# Mutating a nanobody against Darcynin

The surface this nanobody covers on Darcynin, from Mesoterricola, is a run of helix with charged and polar side chains, next to strands bearing a hydrophobic patch and acidic residues. All structures and binding outcomes here come from computer prediction, and none is measured experimentally.

Target: MKYMVVMTMKFSSAWLAMPREQRNRFNETRLGPILGRYQERVRLRFFDAEAFRADVSDFVLFEFEDPKDYYFLMEELRDTELFTQDWITVKDLFLGIEGGYREFEKEMQHE

Starting nanobody: QVQLQESGGGLVQAGGSLRLSCAASGSISSNNPMGWYRQAPGKQRELLASINSLLETDYADSVKDRFTISRDNAKNTVYLQINSLKPEDTAVYYCNSLRVLDHIRIESYWGQGTQVTVSS

The two are predicted to dock like this:
């Protein structure tokens, strides 16, 4: 069964004011190892949203089969400066199940 | 355009060693972070080791005392030295470059893999 989390967020002024080279170093040295560890278990897709909502700069889709993988990824991310220094603010977060009704129908046939 | 080419796999007896190589070309520069993964039949592909542009390394607990990652930036090549091989190390070994761009945009590139088979 496949799950999807949608997270909408906004990059803070502190992040945006940071020199690009400093942001690149953070991405490479802090985020890269974390995202690499989970890339086969949680698929991430990022979208630019600034043109469509004033209070959201980006949203990201987390696709996974095991909720534990998503939870552990988020625990590691929460320990980074993205969260400890409020470089991003999460606006909305919700979970869906892809094909949940179709799986329910398959089980009702149980033959 | 972007290509990762693994080599150095093969058949080896338990207790043996191999040195895997990953040559990068195209837009993958010597500054890109690189990693080694493996996938045994019926299993998920797992991260074994990574190395960044500052030569900082990270290892999975299961292999950290037996495997060593290194890079030669002049050749744009990353190596994995795999020692004290066990039959459970039998897998296809993949090279990966995972680049995190500004605003946390992710680009991930994979090689085609090289087979390592460890006989008892």
């Amino acid at each position: 069964m496949k799950y999807m989390v949608v997270m909408t967020m906004k990059f803070s002024s502190a992040w945006l004011a940071m020199p690009r080279e400093q942001r690149n170093r953070f991405n490479e040295t802090r985020l890269g190892p974390i995202l690499g560890r989970y890339q086969e278990r949680v698929r991430l897709r990022f979208f630019d949203a600034e043109a469509f909502r004033a209070d959201v700069s980006d949203f990201v889709l987390f696709e996974f089969e095991d909720p534990k993988d998503y939870y552990f990824l988020m625990e590691e991310l929460r320990d980074t400066e993205l969260f400890t220094q409020d470089w991003i603010t999460v606006k909305d977060l919700f979970l869906g199940i892809e094909g949940g009704y179709r799986e329910f129908e398959k089980e009702m046939q149980h033959e | 355009q972007v290509q990762l080419q693994e080599s150095g796999g093969g058949l080896v007896q338990a207790g043996g060693s191999l040195r895997l190589s990953c040559a990068a070309s195209g837009s993958i520069s010597s500054n890109n972070p690189m990693g080694w993964y493996r996938q045994a039949p019926g299993k998920q592909r797992e991260l074994l080791a990574s190395i960044n542009s500052l030569l900082e390394t990270d290892y999975a607990d299961s292999v950290k005392d037996r495997f060593t990652i290194s890079r030669d930036n002049a050749k744009n090549t990353v190596y994995l030295q795999i020692n004290s091989l066990k039959p459970e190390d039998t897998a296809v070994y993949y090279c990966n470059s995972l680049r995190v761009l500004d605003h946390i945009r992710i680009e991930s590139y994979w090689g085609q893999g090289t087979q390592v088979t460890v006989s008892s």

Numbering is sequential along each chain, not an antibody scheme. Initially, the binder's CDR1 and CDR2 loops meet target E28, its framework lies along target G36 to E40, and CDR3 reaches toward target F11 and F46.

Each variant is built on the working design, the best so far, and compared with it. Mutated positions are always the binder's, and the residues they touch are the target's.

## Variant 1

Q: What follows from P to S at position 33, S to Q at 53, L to I at 101 and D to A at 102? The first two touch target E28, L101's backbone hydrogen-bonds to N27, and D102 forms salt bridges with R20 and R23.

A: Predicted affinity decreases sharply, and no reliable pose emerges. Several helix contacts are disturbed together, so no single mutation can be blamed.

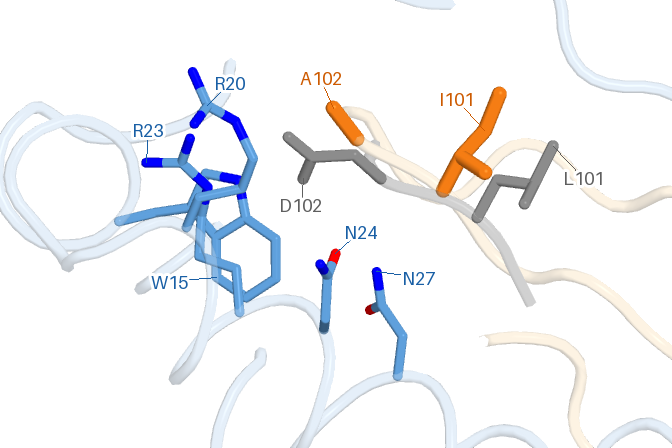
D to A at 102 and L to I at 101 near target R20, R23 and N27, with old side chains gray, new ones orange and target residues blue. Here and below, any dashes link polar atoms that lie close in one sampled model; only those that persist from model to model count as bonds in the text.

## Variant 2

Q: Binder N96 hydrogen-bonds to target Q39, and H103 rests on F11. What about N to T at position 96 and H to M at 103?

A: There is a large decrease in predicted affinity, with no dependable pose. The shorter threonine may fail to reach Q39.

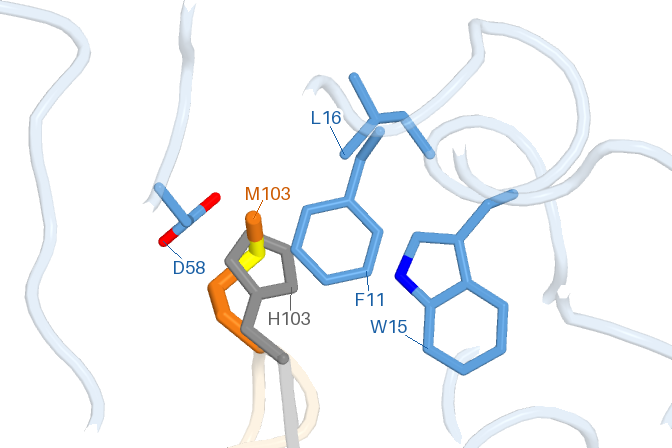
H to M at 103, near target F11, W15 and D58.

## Variant 3

Q: Binder I104 nestles among target F11, L31, F46 and L82, while S108 hydrogen-bonds to Q39. How do I to R at position 104 and S to D at 108 fare?

A: Predicted affinity decreases steeply, and the binder's placement becomes uncertain. Burying a charge among hydrophobic side chains is probably costly, though position 108 may contribute.

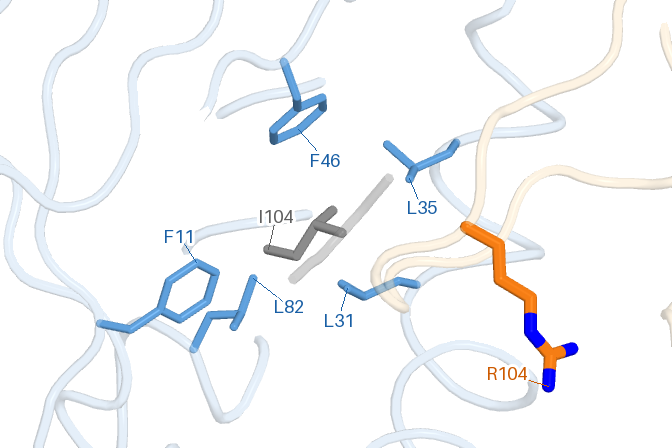
I to R at 104, laid onto the earlier design's pose, with target F11, L31, F46 and L82.

## Variant 4

Q: What comes of S to K at position 53, D to G at 58, L to F at 98 and S to G at 108? Binder S53 hydrogen-bonds to target E28, D58 pairs with R37, and L98 and S108 touch Q39.

A: Predicted affinity decreases greatly. No trustworthy pose remains, perhaps because both serine hydroxyls and a salt bridge go at once.

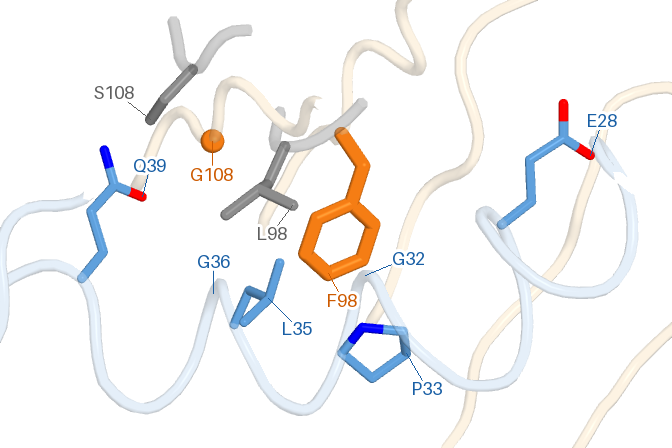
L to F at 98 and S to G at 108, near target L35, G36 and Q39.

## Variant 5

Q: What about L to S at position 98, V to T at 100, D to T at 102 and I to L at 104? The originals touch, respectively, target Q39, N27 and L35, R20 and R23, and the hydrophobic patch.

A: A large decrease in predicted affinity comes with an unresolved pose. Making positions 98 and 100 polar may weaken packing against the helix.

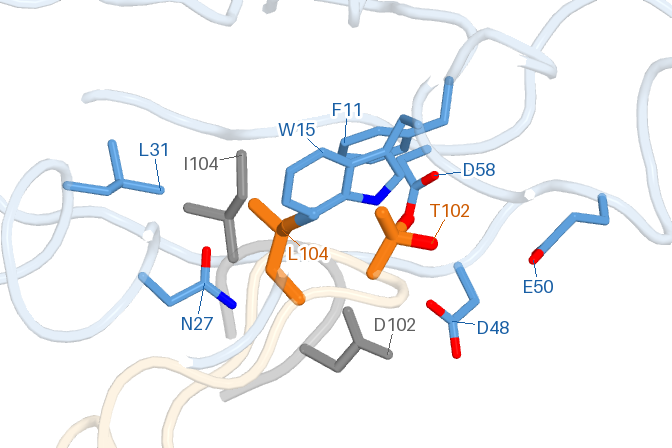
I to L at 104 and D to T at 102, near target F11, W15 and N27.

## Variant 6

Q: Binder E56 grazes target T29, D102 pairs with R20 and R23, H103 touches F11, and I104 fills the patch. What follows E to I at position 56, D to P at 102, H to R at 103 and I to L at 104?

A: Predicted affinity decreases. R103 forms salt bridges with target D48, E50 and D58, and L104 adds W15, but I56 and P102 hold no stable contact. Lost bonds to R20, R23, N27 and E28 may outweigh the gains.

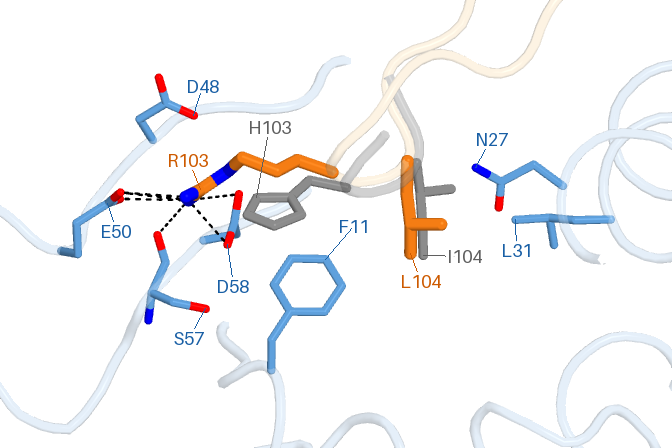
I to L at 104 and H to R at 103, with target F11, D48, E50 and D58.

## Variant 7

Q: Binder I104 sits in the patch, and R105 lies on target F46 while pairing with D48 and D58. What do I to L at position 104 and R to N at 105 do?

A: Predicted affinity is essentially unchanged. L104 meets target M9 and F46, and N105 only brushes D48, suggesting that the salt bridges from 105 are dispensable.

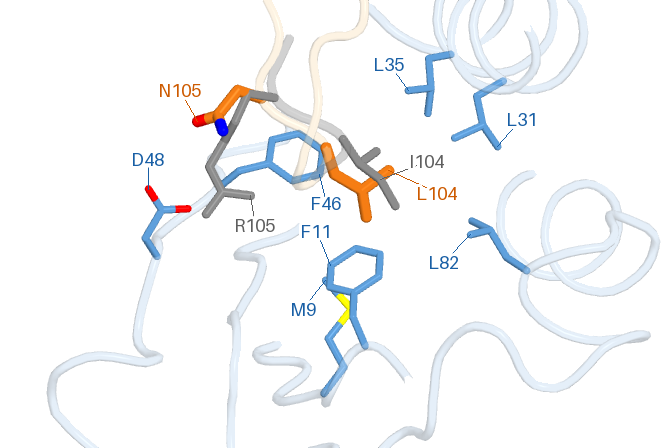
I to L at 104 and R to N at 105, near target M9, F46 and D48.

## Variant 8

Q: Binder V100 lies against target N27 and L35, and I104 against the patch. How do V to I at position 100 and I to R at 104 fare?

A: Predicted affinity decreases. I100 touches target N27 and L31, while R104 merely skims F46 and D48. Leaving the patch unfilled is a likely cost.

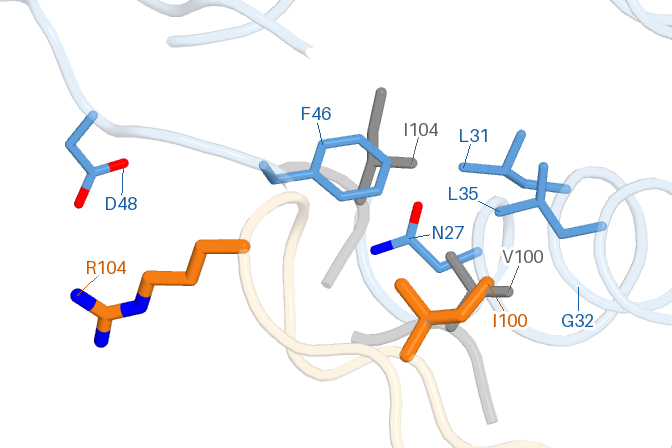
I to R at 104 and V to I at 100 near target N27, L31 and F46, with the old binder laid onto the new pose.

## Variant 9

Q: Binder N96 and S108 both hydrogen-bond to target Q39. What happens with N to A at position 96 and S to N at 108?

A: The pair decreases predicted affinity. The binder sits differently, with A96 lacking a lasting contact and N108 bonding to target N27. The bonds to Q39 probably help fix the original orientation.

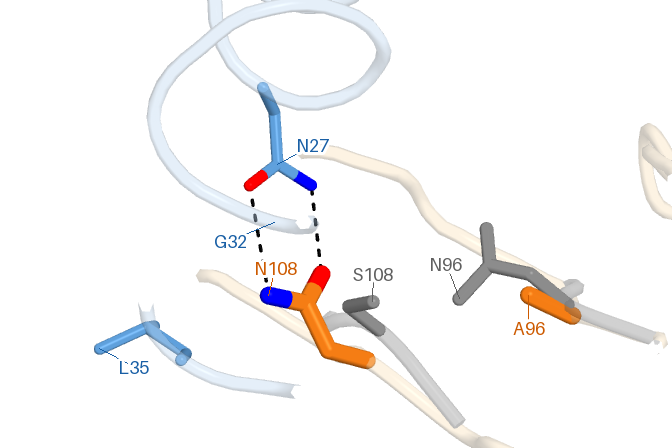
S to N at 108 and N to A at 96 near target N27, G32 and L35, with the old binder laid onto the new pose.

## Variant 10

Q: Binder N32 has no stable contact, while R105 touches target F46, D48 and D58. What about N to A at position 32 and R to E at 105?

A: Predicted affinity increases, and this becomes the working design. A32 stays out of contact, and E105 keeps only F46. Binder H103 now hydrogen-bonds to target D58, and binder D102 to N27. This rearrangement may help, but neither mutation is tested alone.

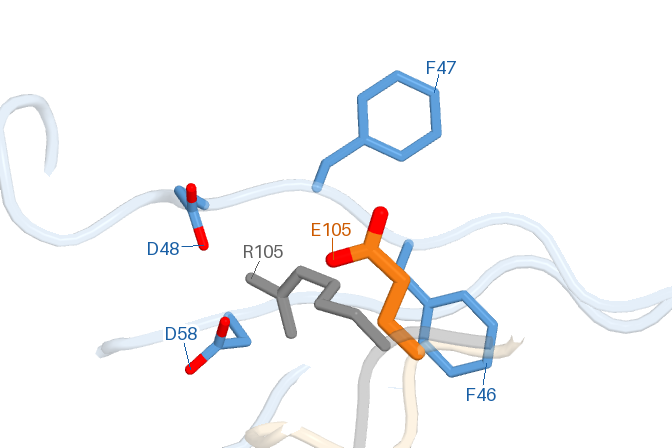
R to E at 105, beside target F46, D48 and D58.

## Variant 11

Q: What follows P to L at position 33, S to I at 53, N to Q at 96 and L to I at 101? The first two touch target E28, N96 bonds to Q39, and L101 grazes N27.

A: Predicted affinity decreases sharply. L33 moves onto target G32 and P33, Q96 keeps its bond, and I101 loses contact. I53 touches E28 without hydrogen bonding, a plausible cost.

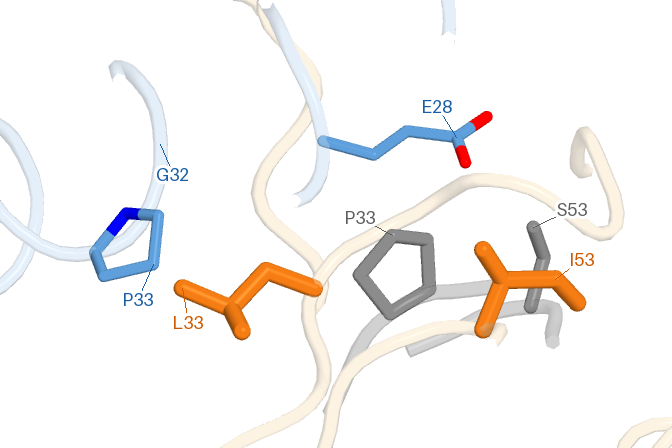
S to I at 53 and P to L at 33, with target E28, G32 and P33.

## Variant 12

Q: Binder S53 bonds to target E28, L54 skims R25 and E28, L101 skims N27, and I106 rests on L35 and F46. What about S to K at position 53, L to M at 54, L to I at 101 and I to L at 106?

A: The decrease in predicted affinity is large. K53 forms a salt bridge with E28, and the other three change their contacts little. A long, flexible lysine may substitute poorly for serine's close hydrogen bonds.

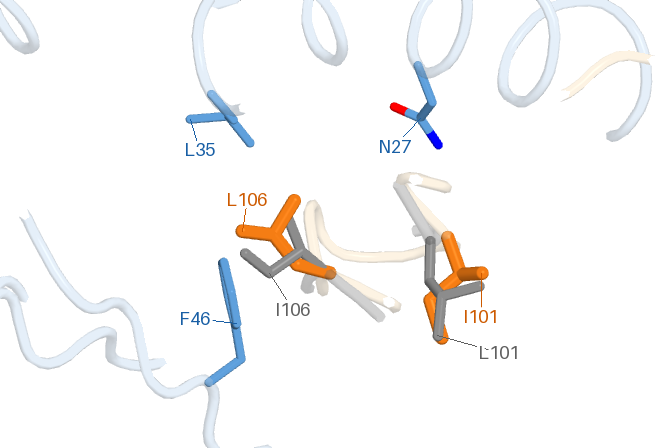
I to L at 106 and L to I at 101, with target N27, L35 and F46.

## Variant 13

Q: How do S to V at position 53, L to F at 54, V to W at 100 and E to Y at 105 fare? The first three meet the helix between target R25 and L35, and E105 lies on F46.

A: Predicted affinity decreases greatly. The aromatic rings all add contacts, yet V53 cannot keep the hydrogen bonds to E28, and binder D102 loses target R23 and N27. The added bulk may displace better-fitting interactions.

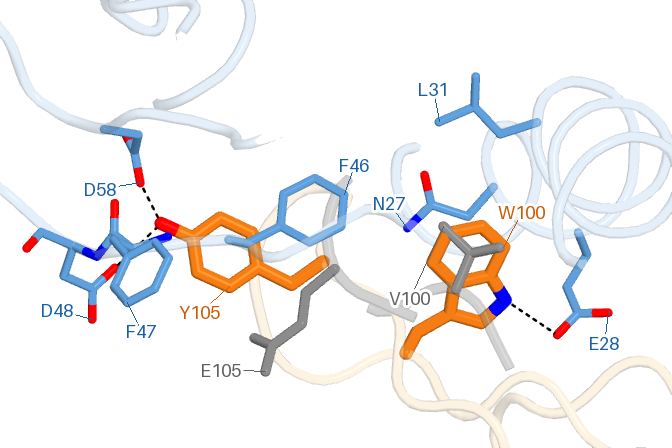
V to W at 100 and E to Y at 105, with target N27, E28, F46 and D48.

## Variant 14

Q: What comes of L to I at position 101, E to R at 105, I to L at 106 and S to K at 108? The originals touch, respectively, target N27 (lightly), F46, L35 and F46, and Q39.

A: Predicted affinity decreases steeply, leaving no credible pose. The starting design accommodates R105, so suspicion falls more on the others, including a long lysine beside Q39.

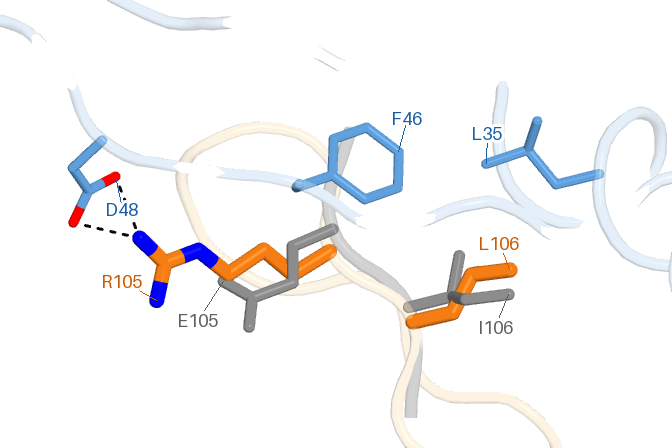
I to L at 106 and E to R at 105, near target L35, F46 and D48.

## Variant 15

Q: Binder D102 bonds to target R20, R23 and N27, and H103 touches F11 and D58. What do D to P at position 102 and H to R at 103 do?

A: They bring a large decrease in predicted affinity. R103 pairs with target D48, E50 and D58, but P102 only brushes W15, N24 and N27. In this loop, proline seems to offer little in place of aspartate's bonds.

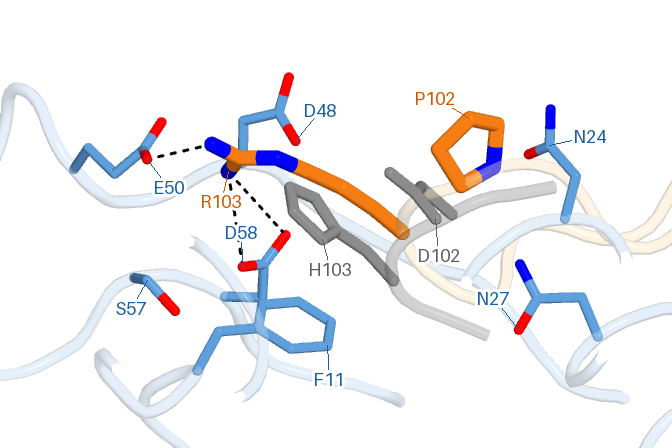
H to R at 103 and D to P at 102, with target N24, N27, D48, E50 and D58.

## Variant 16

Q: Binder P33 rests on target E28, and H103 on F11 and D58. What about P to L at position 33 and H to R at 103?

A: Predicted affinity holds about steady. L33 lies on target G32 and P33, and R103 pairs with E50 and D58. Arginine appears tolerated, which points to the proline at 102 in variant 15.

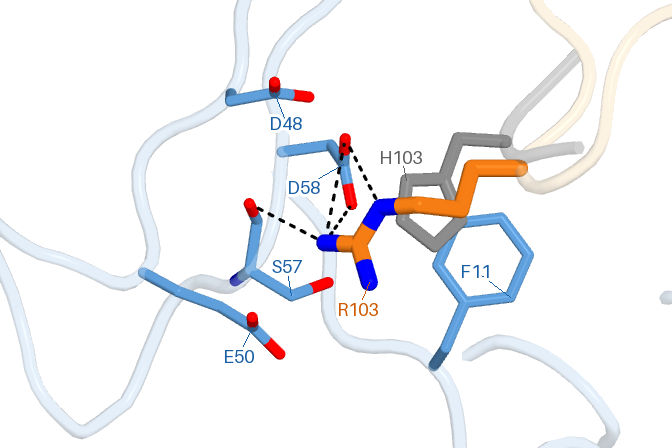
H to R at 103, with target F11, E50 and D58.

## Variant 17

Q: What follows L to F at position 54, D to S at 58, N to D at 96 and E to S at 105? Binder L54 grazes target R25 and E28, D58 now lacks a stable partner, N96 bonds to Q39, and E105 touches F46.

A: Predicted affinity decreases sharply, with no convincing pose. Placing a charge beside Q39 is one possible cause among several.

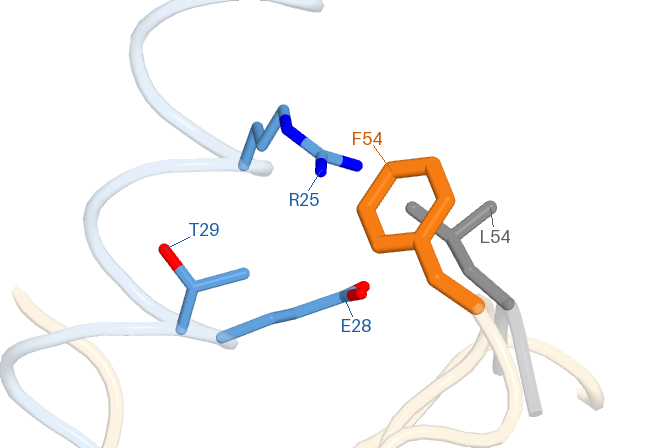
L to F at 54, near target R25, E28 and T29.

## Variant 18

Q: Binder N31 has no stable contact, P33 touches target E28, H103 touches F11 and D58, and I104 touches M9, F46 and L82. How do N to H at position 31, P to L at 33, H to R at 103 and I to L at 104 fare?

A: Predicted affinity increases, and all four join the working design. H31 hydrogen-bonds to target E21 and touches N24 and E28. L33 and R103 sit much as in variant 16, and L104 keeps isoleucine's partners. Only positions 31 and 104 distinguish the two variants, and the new contacts make H31 the likelier contributor.

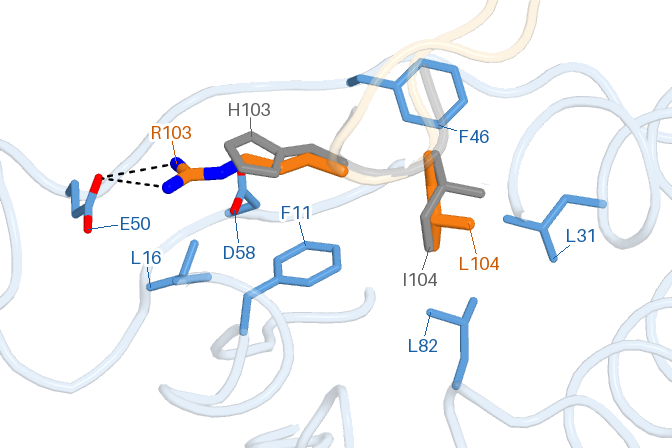
H to R at 103 and I to L at 104, with target F11, F46, E50, D58 and L82.

## Variant 19

Q: What about N to T at position 52, R to Y at 99, L to N at 101 and D to P at 102? Binder N52 touches target E28, R99 has no stable partner, L101 grazes N27, and D102 bonds to R20, R23 and N27.

A: An increase in predicted affinity makes this the working design. T52 adds target T29, Y99 hydrogen-bonds to N24, and N101's backbone bonds to N27. P102 nestles against R20, R23 and N24, with backbone bonds to W15 and R23. Unlike in variants 6 and 15, proline fits closely, perhaps because the changed neighbors reshape the loop.

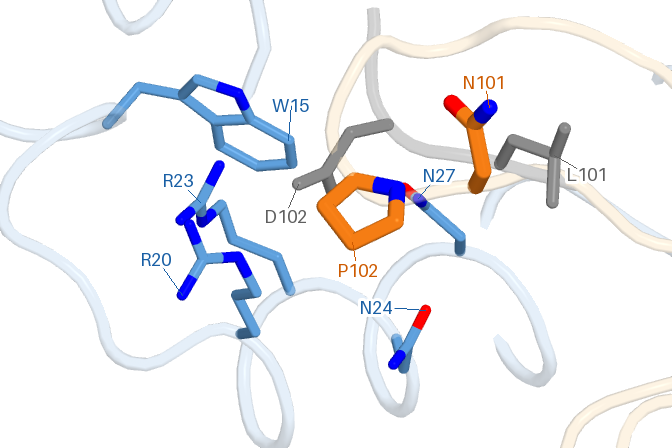
D to P at 102 and L to N at 101, with target W15, R20, R23, N24 and N27.

## What this target wants from a binder

The best design is variant 19, which also carries the mutations of variants 10 and 18. Its modelled interface is confident, and its predicted affinity is far above the start's.

Final nanobody: QVQLQESGGGLVQAGGSLRLSCAASGSISSHALMGWYRQAPGKQRELLASITSLLETDYADSVKDRFTISRDNAKNTVYLQINSLKPEDTAVYYCNSLYVNPRLEIESYWGQGTQVTVSS

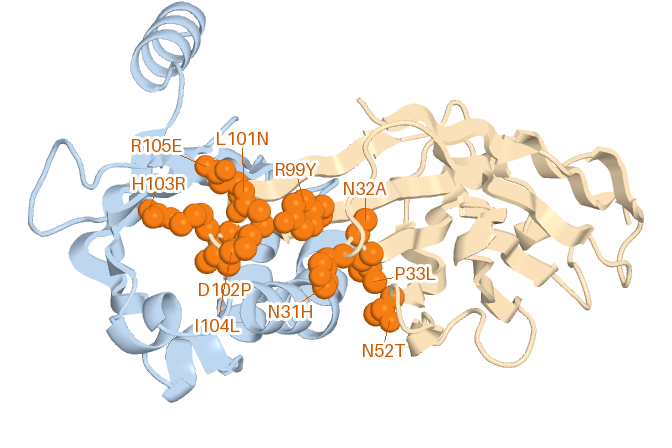
The final complex, with the target pale blue, the binder pale orange and side chains that differ from the start as orange spheres.

The predictions favor keeping small polar side chains on the helix: binder S53 at target E28, and binder N96 and S108 at target Q39. Every variant replacing one of these fares worse, although none changes it alone. Binder framework residues Y37, R45, L47 and W110 support this region, but go untested.

For the patch around target F11, F46 and L82, the predictions favor leucine or isoleucine at binder position 104, with I106 alongside. Binder R103 complements target D48, E50 and D58, though it shows no clear benefit of its own, and position 105 needs no positive charge. Binder H31 and Y99 extend hydrogen bonding to target E21 and N24.

The predictions argue against arginine at binder position 104, larger residues at 53, and proline at 102 without the accompanying changes of variant 19. Isoleucine at 101 and leucine at 106 appear only in combinations that fare far worse, so both deserve caution.